Side-chain requirements of a nanobody directed at an HMA domain

A surface that mixes exposed carboxylates with hydrophobic side chains makes two demands on a binder. The nonpolar groups offer something to bury, but covering them can strip water from neighbouring charges, which then need new polar partners. The site studied here, on an HMA domain-containing protein from Bacillota, posed this problem across a helical face and adjoining loops, where glutamates lay among leucine, methionine and proline. The binder was a 122-residue nanobody. All structures and binding effects described here were computational predictions, not measurements.

Target sequence: MVQVTLEIDGMMCGMCEAHVGDAIRKQLPEARKVSASAGKGEVRFLLENELPKPMLEHELHRAIDPLGYRLLSVAIGEPEVKKGFFHFGA

Starting nanobody sequence: QVQLVESGGGLVQAGGSLRLSCAASGSTSSIRYMGWYRQAPGKQRELVAVINSDGVTAYADSVEGRSTISSDNAKNTVYLQLSSLKPEDTAVYYCNALGASGRSGGGLDSYWGQGTQVTVSS

Modelled complex:
Amino acid sequence: MVQVTLEIDGMMCGMCEAHVGDAIRKQLPEARKVSASAGKGEVRFLLENELPKPMLEHELHRAIDPLGYRLLSVAIGEPEVKKGFFHFGA
Amino acid sequence: QVQLVESGGGLVQAGGSLRLSCAASGSTSSIRYMGWYRQAPGKQRELVAVINSDGVTAYADSVEGRSTISSDNAKNTVYLQLSSLKPEDTAVYYCNALGASGRSGGGLDSYWGQGTQVTVSS
């Protein structure tokens, strides 16, 4: 399982967060725990199987570009460890 | 479940061409991506090419301009056309498919063929 982290320009509000999240889930139905933050300009999600990065980038451009946002970067890495303070009681 | 059968490998002279085929059977409607990987002796398996269900392709740098992946959806078959072959292209070529899983968490299941040997002589 890998974590994908996107840097996106132009995502300004909570409705933009929902639109980007919905577009990613539609384009990549295998994506899990999709989370978008307009304040950070960031989207994160999990994949069980790593796609070749050029194909992943293509899929993400297809989801994001029609919304009018700009995909600045795609990073693939290990899932972040749960932080006790902010995940307290979850 | 998905079964993959490769064919088309063999011995070819440098500068020659070869067309590999991979026929998929079983639960083929679940396939989202198909691709080719290769493994030379003593090396790790590496990507060659991948194609998605919409026909969009991506290639490794090592084969860009010398390979073409394509699909025939009516036959559930993908092809890898190799051209301008070099001795360093000698490897076992594996077909791979990633299909949507039936698990509640989502994800993709990975399926592999048995591999087909490509040998390029100088």

Residues were numbered sequentially along each chain, without an antibody numbering scheme. In the starting model, Tyr33 of the binder's CDR1 lay against target Leu51, Met55 and Glu59 and hydrogen-bonded to Glu30 and Glu59, while binder Arg32 formed a salt bridge with Glu30. CDR2 and framework Leu47 covered the target from Pro52 to Glu59, and CDR3 reached target Glu30, Arg32, Glu48 and Asn49. In each round, a script introduced mutations into the best design so far, termed the baseline.

Round 1 put tyrosine in place of Ser104 in CDR3, a mutation predicted to be harmless but no improvement. Neither the serine nor the larger ring held a lasting contact with the target, so the added surface apparently went unused. The baseline was unchanged.

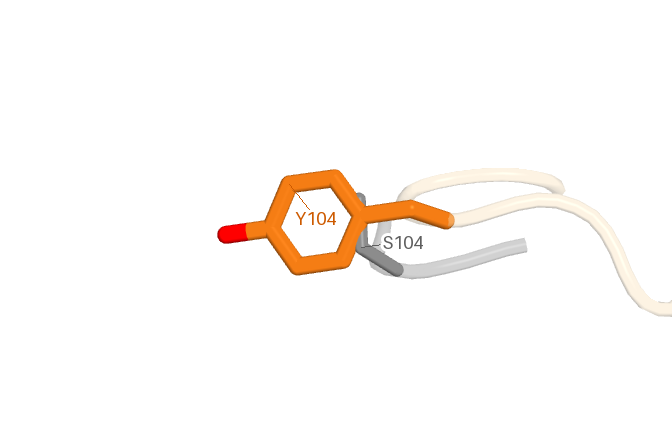
Tyrosine (orange) in place of binder Ser104 (gray), with no target residue, otherwise drawn in blue, close enough to appear. Each close-up shows one of several predicted models, with close polar atoms joined by dashes; the discussion ignores those that don't recur across predictions.

With tyrosine in place of Leu108, also in CDR3, computed binding went down in round 2. The leucine had rested against target Glu30 and Asn49, its backbone hydrogen-bonding to the latter. The variant could not be placed reliably on the target, leaving the cause uncertain, and it was discarded.

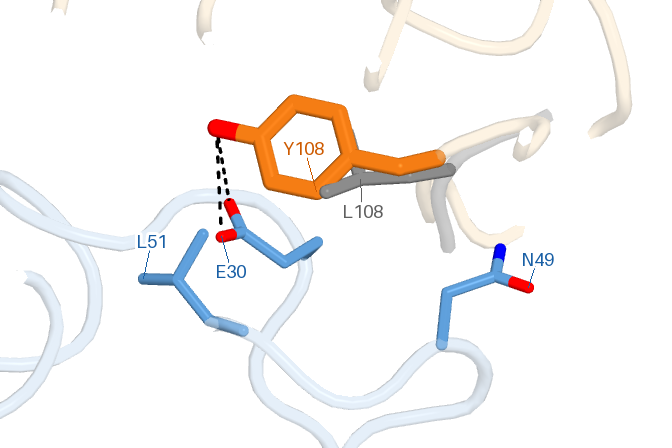
Tyrosine in place of binder Leu108, with target Glu30, Asn49 and Leu51.

Round 3 tested glutamate in place of Asp54 in CDR2 and left computed binding about level. The aspartate had made no persistent contact, whereas glutamate, one methylene longer, reached target Arg62 in a salt bridge. Binder Tyr33 meanwhile lost its hydrogen bond to target Glu30, which may have offset the gain. Aspartate was retained.

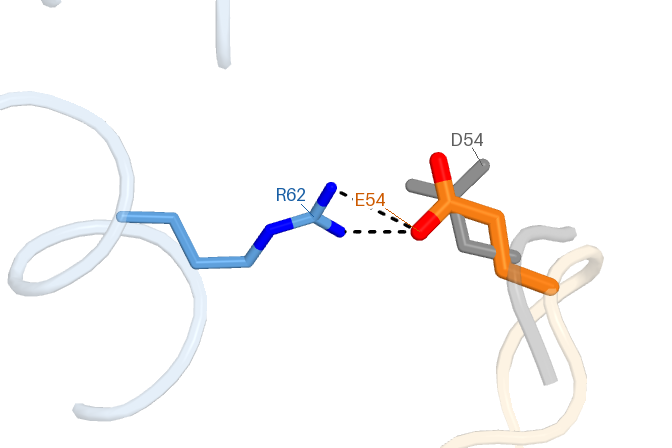
Glutamate in place of binder Asp54, with target Arg62.

Round 4 combined lysine in place of Ser53 in CDR2 with serine in place of Ala100 in CDR3. The pair was neither superior nor inferior by the score and was not kept. Neither position engaged the target consistently before or after, so the new charge and hydroxyl seemed to lack partners.

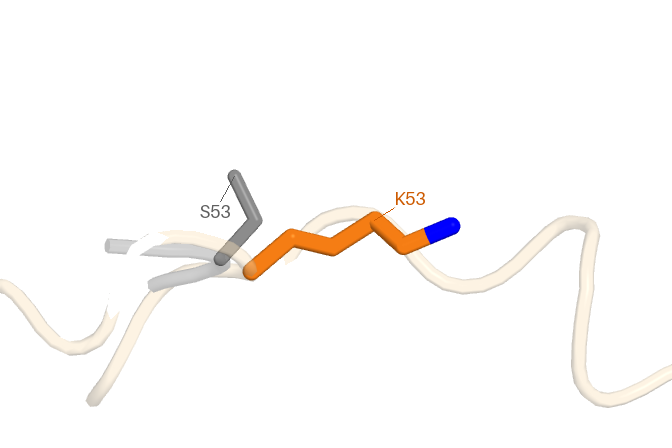
Lysine in place of binder Ser53, with no target residue near enough to draw.

Valine in place of Tyr33, together with tyrosine in place of Gly105 in CDR3, made the round 5 design less likely to bind, by the model. Valine lacked both the ring that had covered target Leu51 and Met55 and the hydroxyl available to the glutamates. The glycine backbone had hydrogen-bonded to target Arg32. No dependable complex emerged, and the pair was rejected without revealing which mutation was responsible.

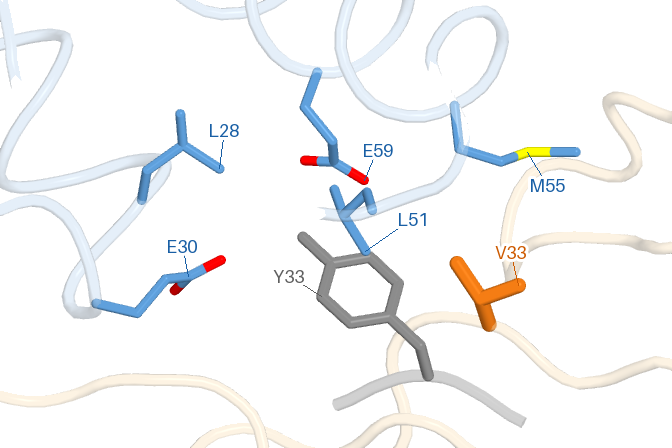
Valine in place of binder Tyr33, with target Leu28, Glu30, Leu51, Met55 and Glu59.

In round 6, glutamate in place of Asp54 was paired with leucine in place of Gly105, and computed binding hardly moved. The glutamate again bridged to target Arg62 and also hydrogen-bonded to His58. However, binder position 105 lost its backbone bond to target Arg32, and Tyr33 again released target Glu30. Gains and losses plausibly cancelled, and the baseline stood.

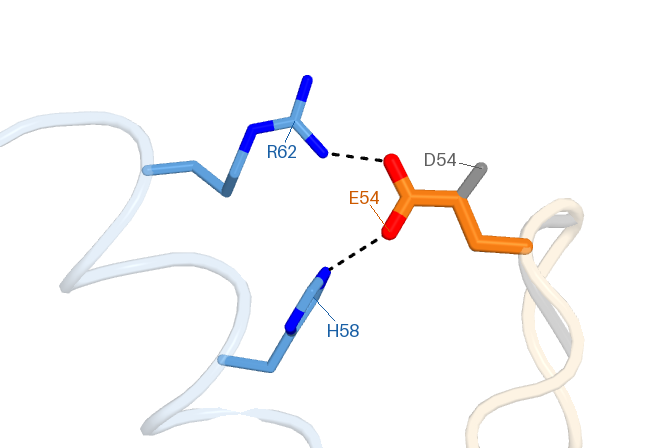
Glutamate in place of binder Asp54, with target His58 and Arg62, the old binder overlaid on the new pose.

Serine in place of Tyr33, alone in round 7, was predicted to be very harmful and was rejected. The model found no convincing placement for it. Serine kept a hydroxyl but on a much shorter side chain, suggesting that the binder needed the ring's packing against target Leu51 and Met55, its reach toward the glutamates, or both.

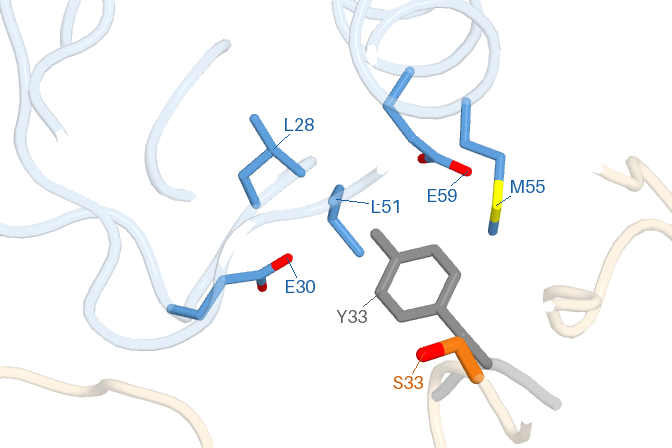
Serine in place of binder Tyr33, with target Leu28, Glu30, Leu51, Met55 and Glu59.

Round 8 introduced alanine in place of Leu108, and computed binding went up sharply. The leucine's packing against target Glu30 and Asn49 disappeared, and the backbone at this position bonded to Glu48 instead of Asn49. Binder Arg32 gained a salt bridge with target Glu59, Tyr33 settled against Glu30, and binder Val56 replaced Val50 against target Met55. The benefit therefore seemed to come from a resettling of the wider interface. This design became the baseline.

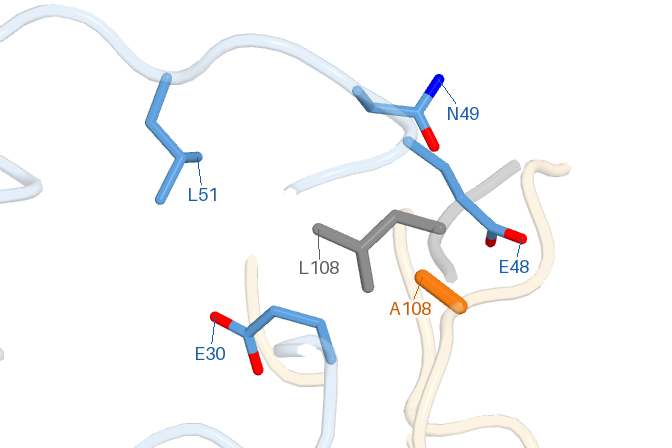
Alanine in place of binder Leu108, with target Glu30, Glu48, Asn49 and Leu51.

Tyrosine in place of Ser104 returned in round 9 and was far inferior by the score. The position still made no stable contact, yet binder Gly107 and Ala108 lost their backbone bonds to target Glu30 and Glu48, respectively, and Tyr33 no longer packed against Glu30. A mutation tolerated earlier had apparently disturbed the path that CDR3 now followed. It was dropped.

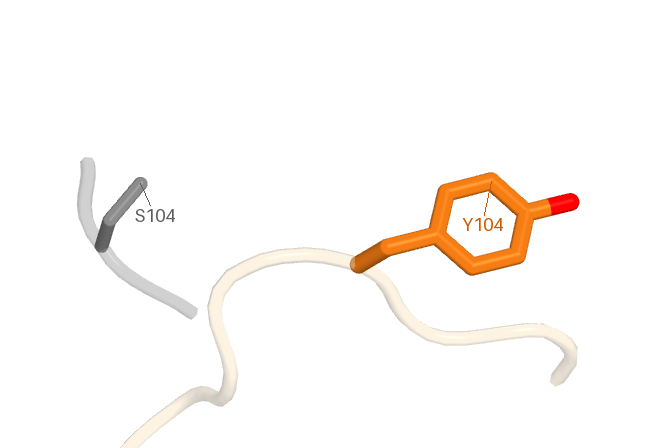
Tyrosine in place of binder Ser104, the old binder overlaid on the new pose, with no target residue in range.

In round 10, lysine in place of binder Arg32 made the nanobody much less likely to bind, by the model. The arginine had bridged target Glu30 and Glu59, lain against Pro29 and hydrogen-bonded to the Gln27 backbone. Lysine preserved the charge but yielded no trustworthy complex. In this baseline, the broad guanidinium group may have been needed to serve several partners at once, and arginine stayed.

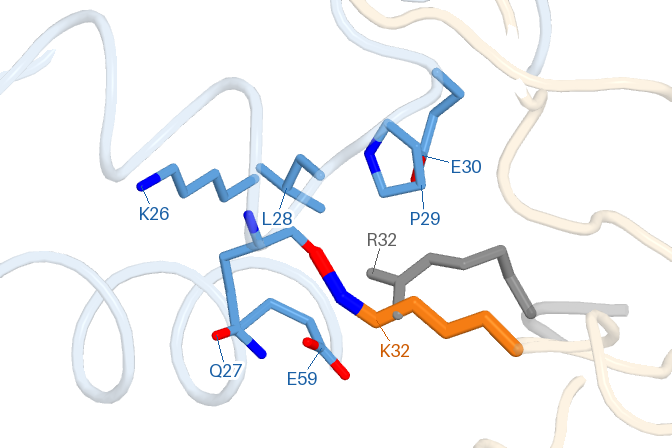
Lysine in place of binder Arg32, with target Lys26, Gln27, Leu28, Pro29, Glu30 and Glu59.

Round 11 examined valine in place of Tyr33 on its own, and computed binding fell steeply. The tyrosine had hydrogen-bonded to target Glu30 while covering it, Leu51, Met55 and Glu59. With valine the binding arrangement was unresolved, implying that a short hydrophobic group substituted no better than a short polar one. The baseline was kept.

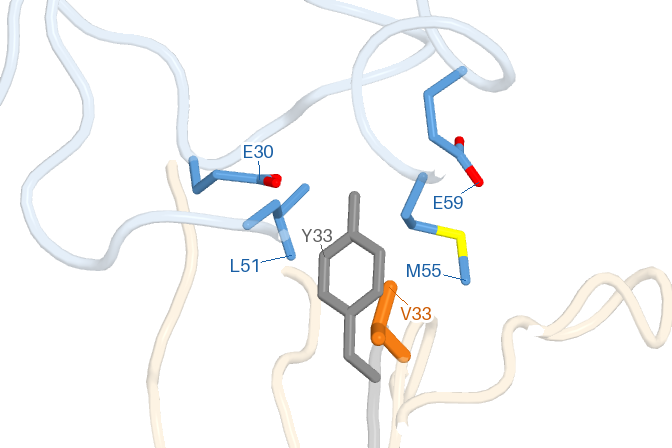
Valine in place of binder Tyr33, with target Glu30, Leu51, Met55 and Glu59.

Tyrosine in place of Ala100 was predicted to be strongly harmful in round 12. The ring extended the alanine's contact with target Pro29 to include Glu30, and binder Tyr33 gained a hydrogen bond to target Glu59. Against this, Tyr33 lost its packing on Glu30, binder Ala58 left target Pro52, and binder Gly107 lost a backbone bond to Pro29. The added bulk probably displaced its neighbours, and the mutation was set aside.

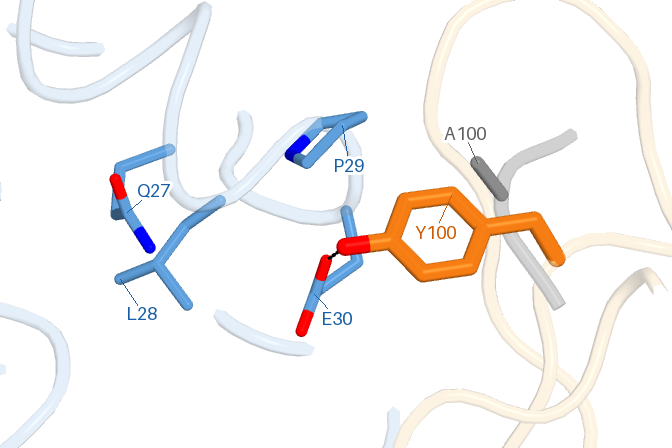
Tyrosine in place of binder Ala100, with target Gln27, Leu28, Pro29 and Glu30.

Round 13 placed histidine in place of Ala108, giving a design markedly inferior by the score. The backbone bond to target Glu48 gave way to glancing contacts with Glu48 and Asn49. The nanobody shifted, gaining packing on target Pro54 but losing the salt bridge from its Arg32 to Glu59 and the packing of Tyr33 on Glu30. The polar ring seemed unable to settle here, and alanine remained.

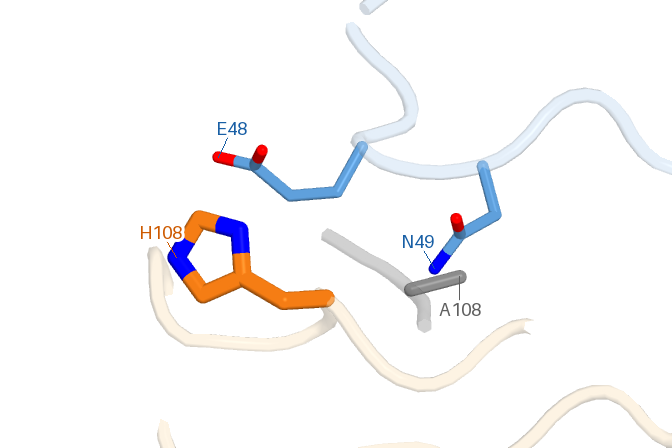
Histidine in place of binder Ala108, with target Glu48 and Asn49, the old binder overlaid on the new pose.

Round 14 made two CDR3 mutations, valine in place of Leu98 and tyrosine in place of Gly106, and computed binding went far down. The leucine had leaned on target Asn49, while the glycine had only grazed target Pro29, Ala31 and Arg32. Lost packing or a crowded loop could each have been responsible, but no reliable structure distinguished them. Neither mutation was adopted.

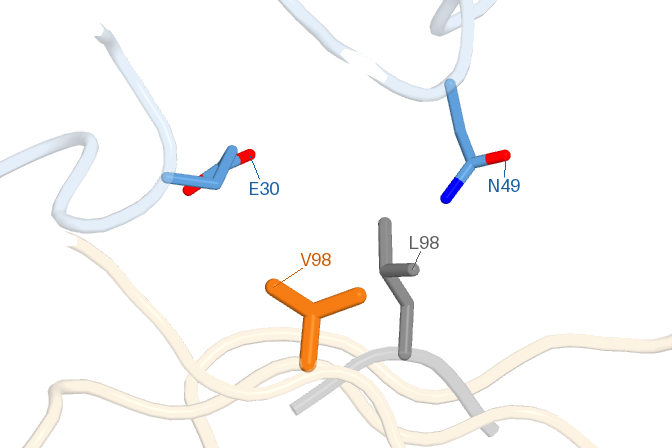
Valine in place of binder Leu98, with target Glu30 and Asn49.

In round 15, lysine in place of binder Arg32 accompanied phenylalanine in place of Ala108, and the combination was predicted to be helpful. Lysine kept only the packing and salt bridge with target Glu30. Phenylalanine packed against target Glu30, Leu47 and Asn49, with backbone hydrogen bonds to Glu48 and Asn49. Binder Tyr33 exchanged its Glu30 contacts for a hydrogen bond to Glu59, and binder Leu47 and Val50 gained target Pro54 and Met55, respectively, as Val56 left Met55.

Since lysine alone had been predicted to be very harmful, phenylalanine evidently changed what position 32 required, perhaps by anchoring CDR3 more firmly. Phenylalanine was not tested alone, so it could not take sole credit. Both mutations entered the baseline.

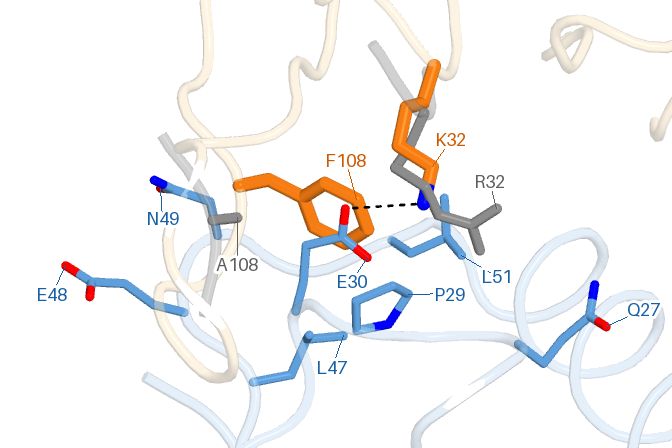
Lysine in place of binder Arg32 and phenylalanine in place of Ala108, with target Gln27, Pro29, Glu30, Leu47, Glu48, Asn49 and Leu51.

Round 16 paired lysine in place of Tyr33 with glycine in place of Phe108, leaving the design far less likely to bind, by the model. This removed one ring from target Leu51 and Met55 and another from target Glu30, Leu47 and Asn49. Although lysine could in principle pair with a glutamate, no credible complex formed. The two effects could not be separated, and both rings were retained.

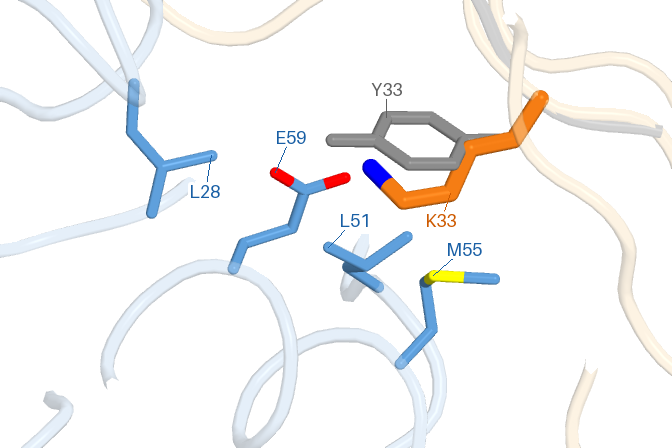
Lysine in place of binder Tyr33, with target Leu28, Leu51, Met55 and Glu59, the variant overlaid on the earlier design's pose.

Serine in place of Ala100 was superior by the score in round 17 and joined the baseline. Alanine had merely brushed target Glu30, whereas serine packed against it and formed a hydrogen bond. A small hydroxyl presumably satisfied the carboxylate without the crowding attributed to tyrosine. The same serine had found no partner in round 4, so its value appeared to depend on the surrounding interface.

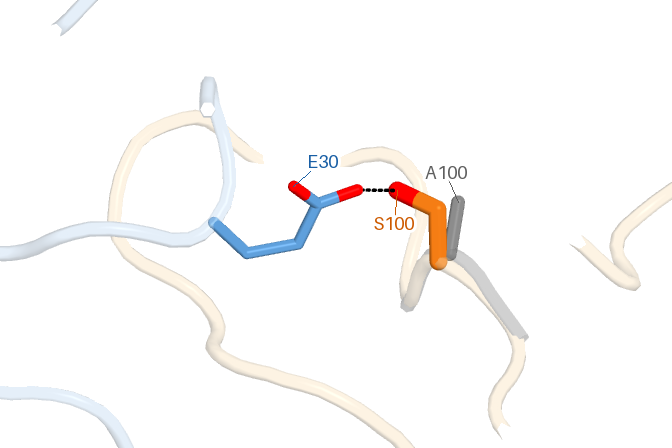
Serine in place of binder Ala100, with target Glu30.

With leucine in place of Gly106 in round 18, computed binding dropped heavily. Like the glycine, leucine only skimmed the target, near Glu30 and Arg32. Binder Phe108, however, lost its packing on target Leu47 and its backbone bond to Glu48, and binder Ser110 left target Asn49. The loop may have needed glycine's flexibility or small size, and the mutation was rejected.

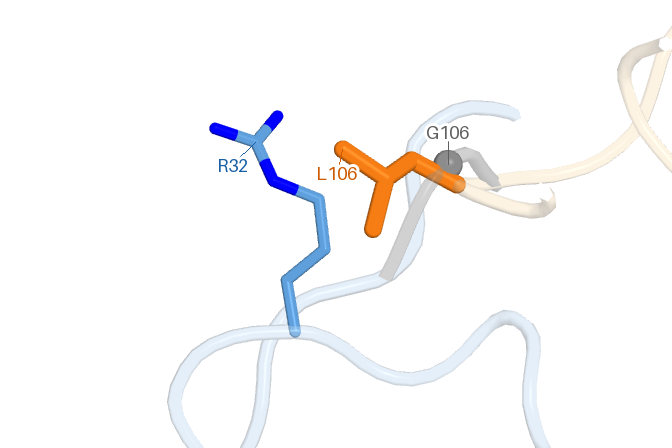
Leucine in place of binder Gly106, with target Arg32.

The best design overall was that of round 17, carrying Lys32, Ser100 and Phe108. It was far superior to the starting nanobody by the score, and its interface was predicted with confidence.

Final nanobody sequence: QVQLVESGGGLVQAGGSLRLSCAASGSTSSIKYMGWYRQAPGKQRELVAVINSDGVTAYADSVEGRSTISSDNAKNTVYLQLSSLKPEDTAVYYCNALGSSGRSGGGFDSYWGQGTQVTVSS

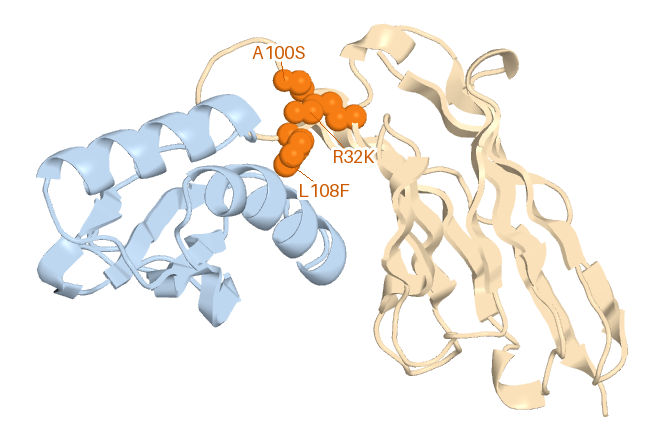
The final complex, with the target pale blue, the binder pale orange and the side chains that differ from the start as orange spheres.

The predictions favored a binder that covered the hydrophobic patch while supplying partners to the glutamates beside it. Tyrosine at binder position 33 did both, lying on target Leu51 and Met55 and hydrogen-bonding to Glu59, and every design that replaced it lost computed binding. Nonpolar binder Leu47, Val50 and Ala58 covered target Pro52, Pro54 and Met55, with binder Asn52 also bonding to Glu59. Target Glu30 was best served by a positive charge at binder position 32 and a small hydroxyl at 100.

Positions 32 and 108 were best chosen together, as arginine with alanine or, preferably, lysine with phenylalanine. Both pairings let the CDR3 backbone hydrogen-bond to target Glu48. The predictions argued against tyrosine or histidine at 108, tyrosine at 100, and bulky residues at 104 or 106 once the loop had resettled, while lengthening Asp54 toward target Arg62 brought no net gain. They favored keeping CDR3 glycine-rich and its backbone close to the target's loops.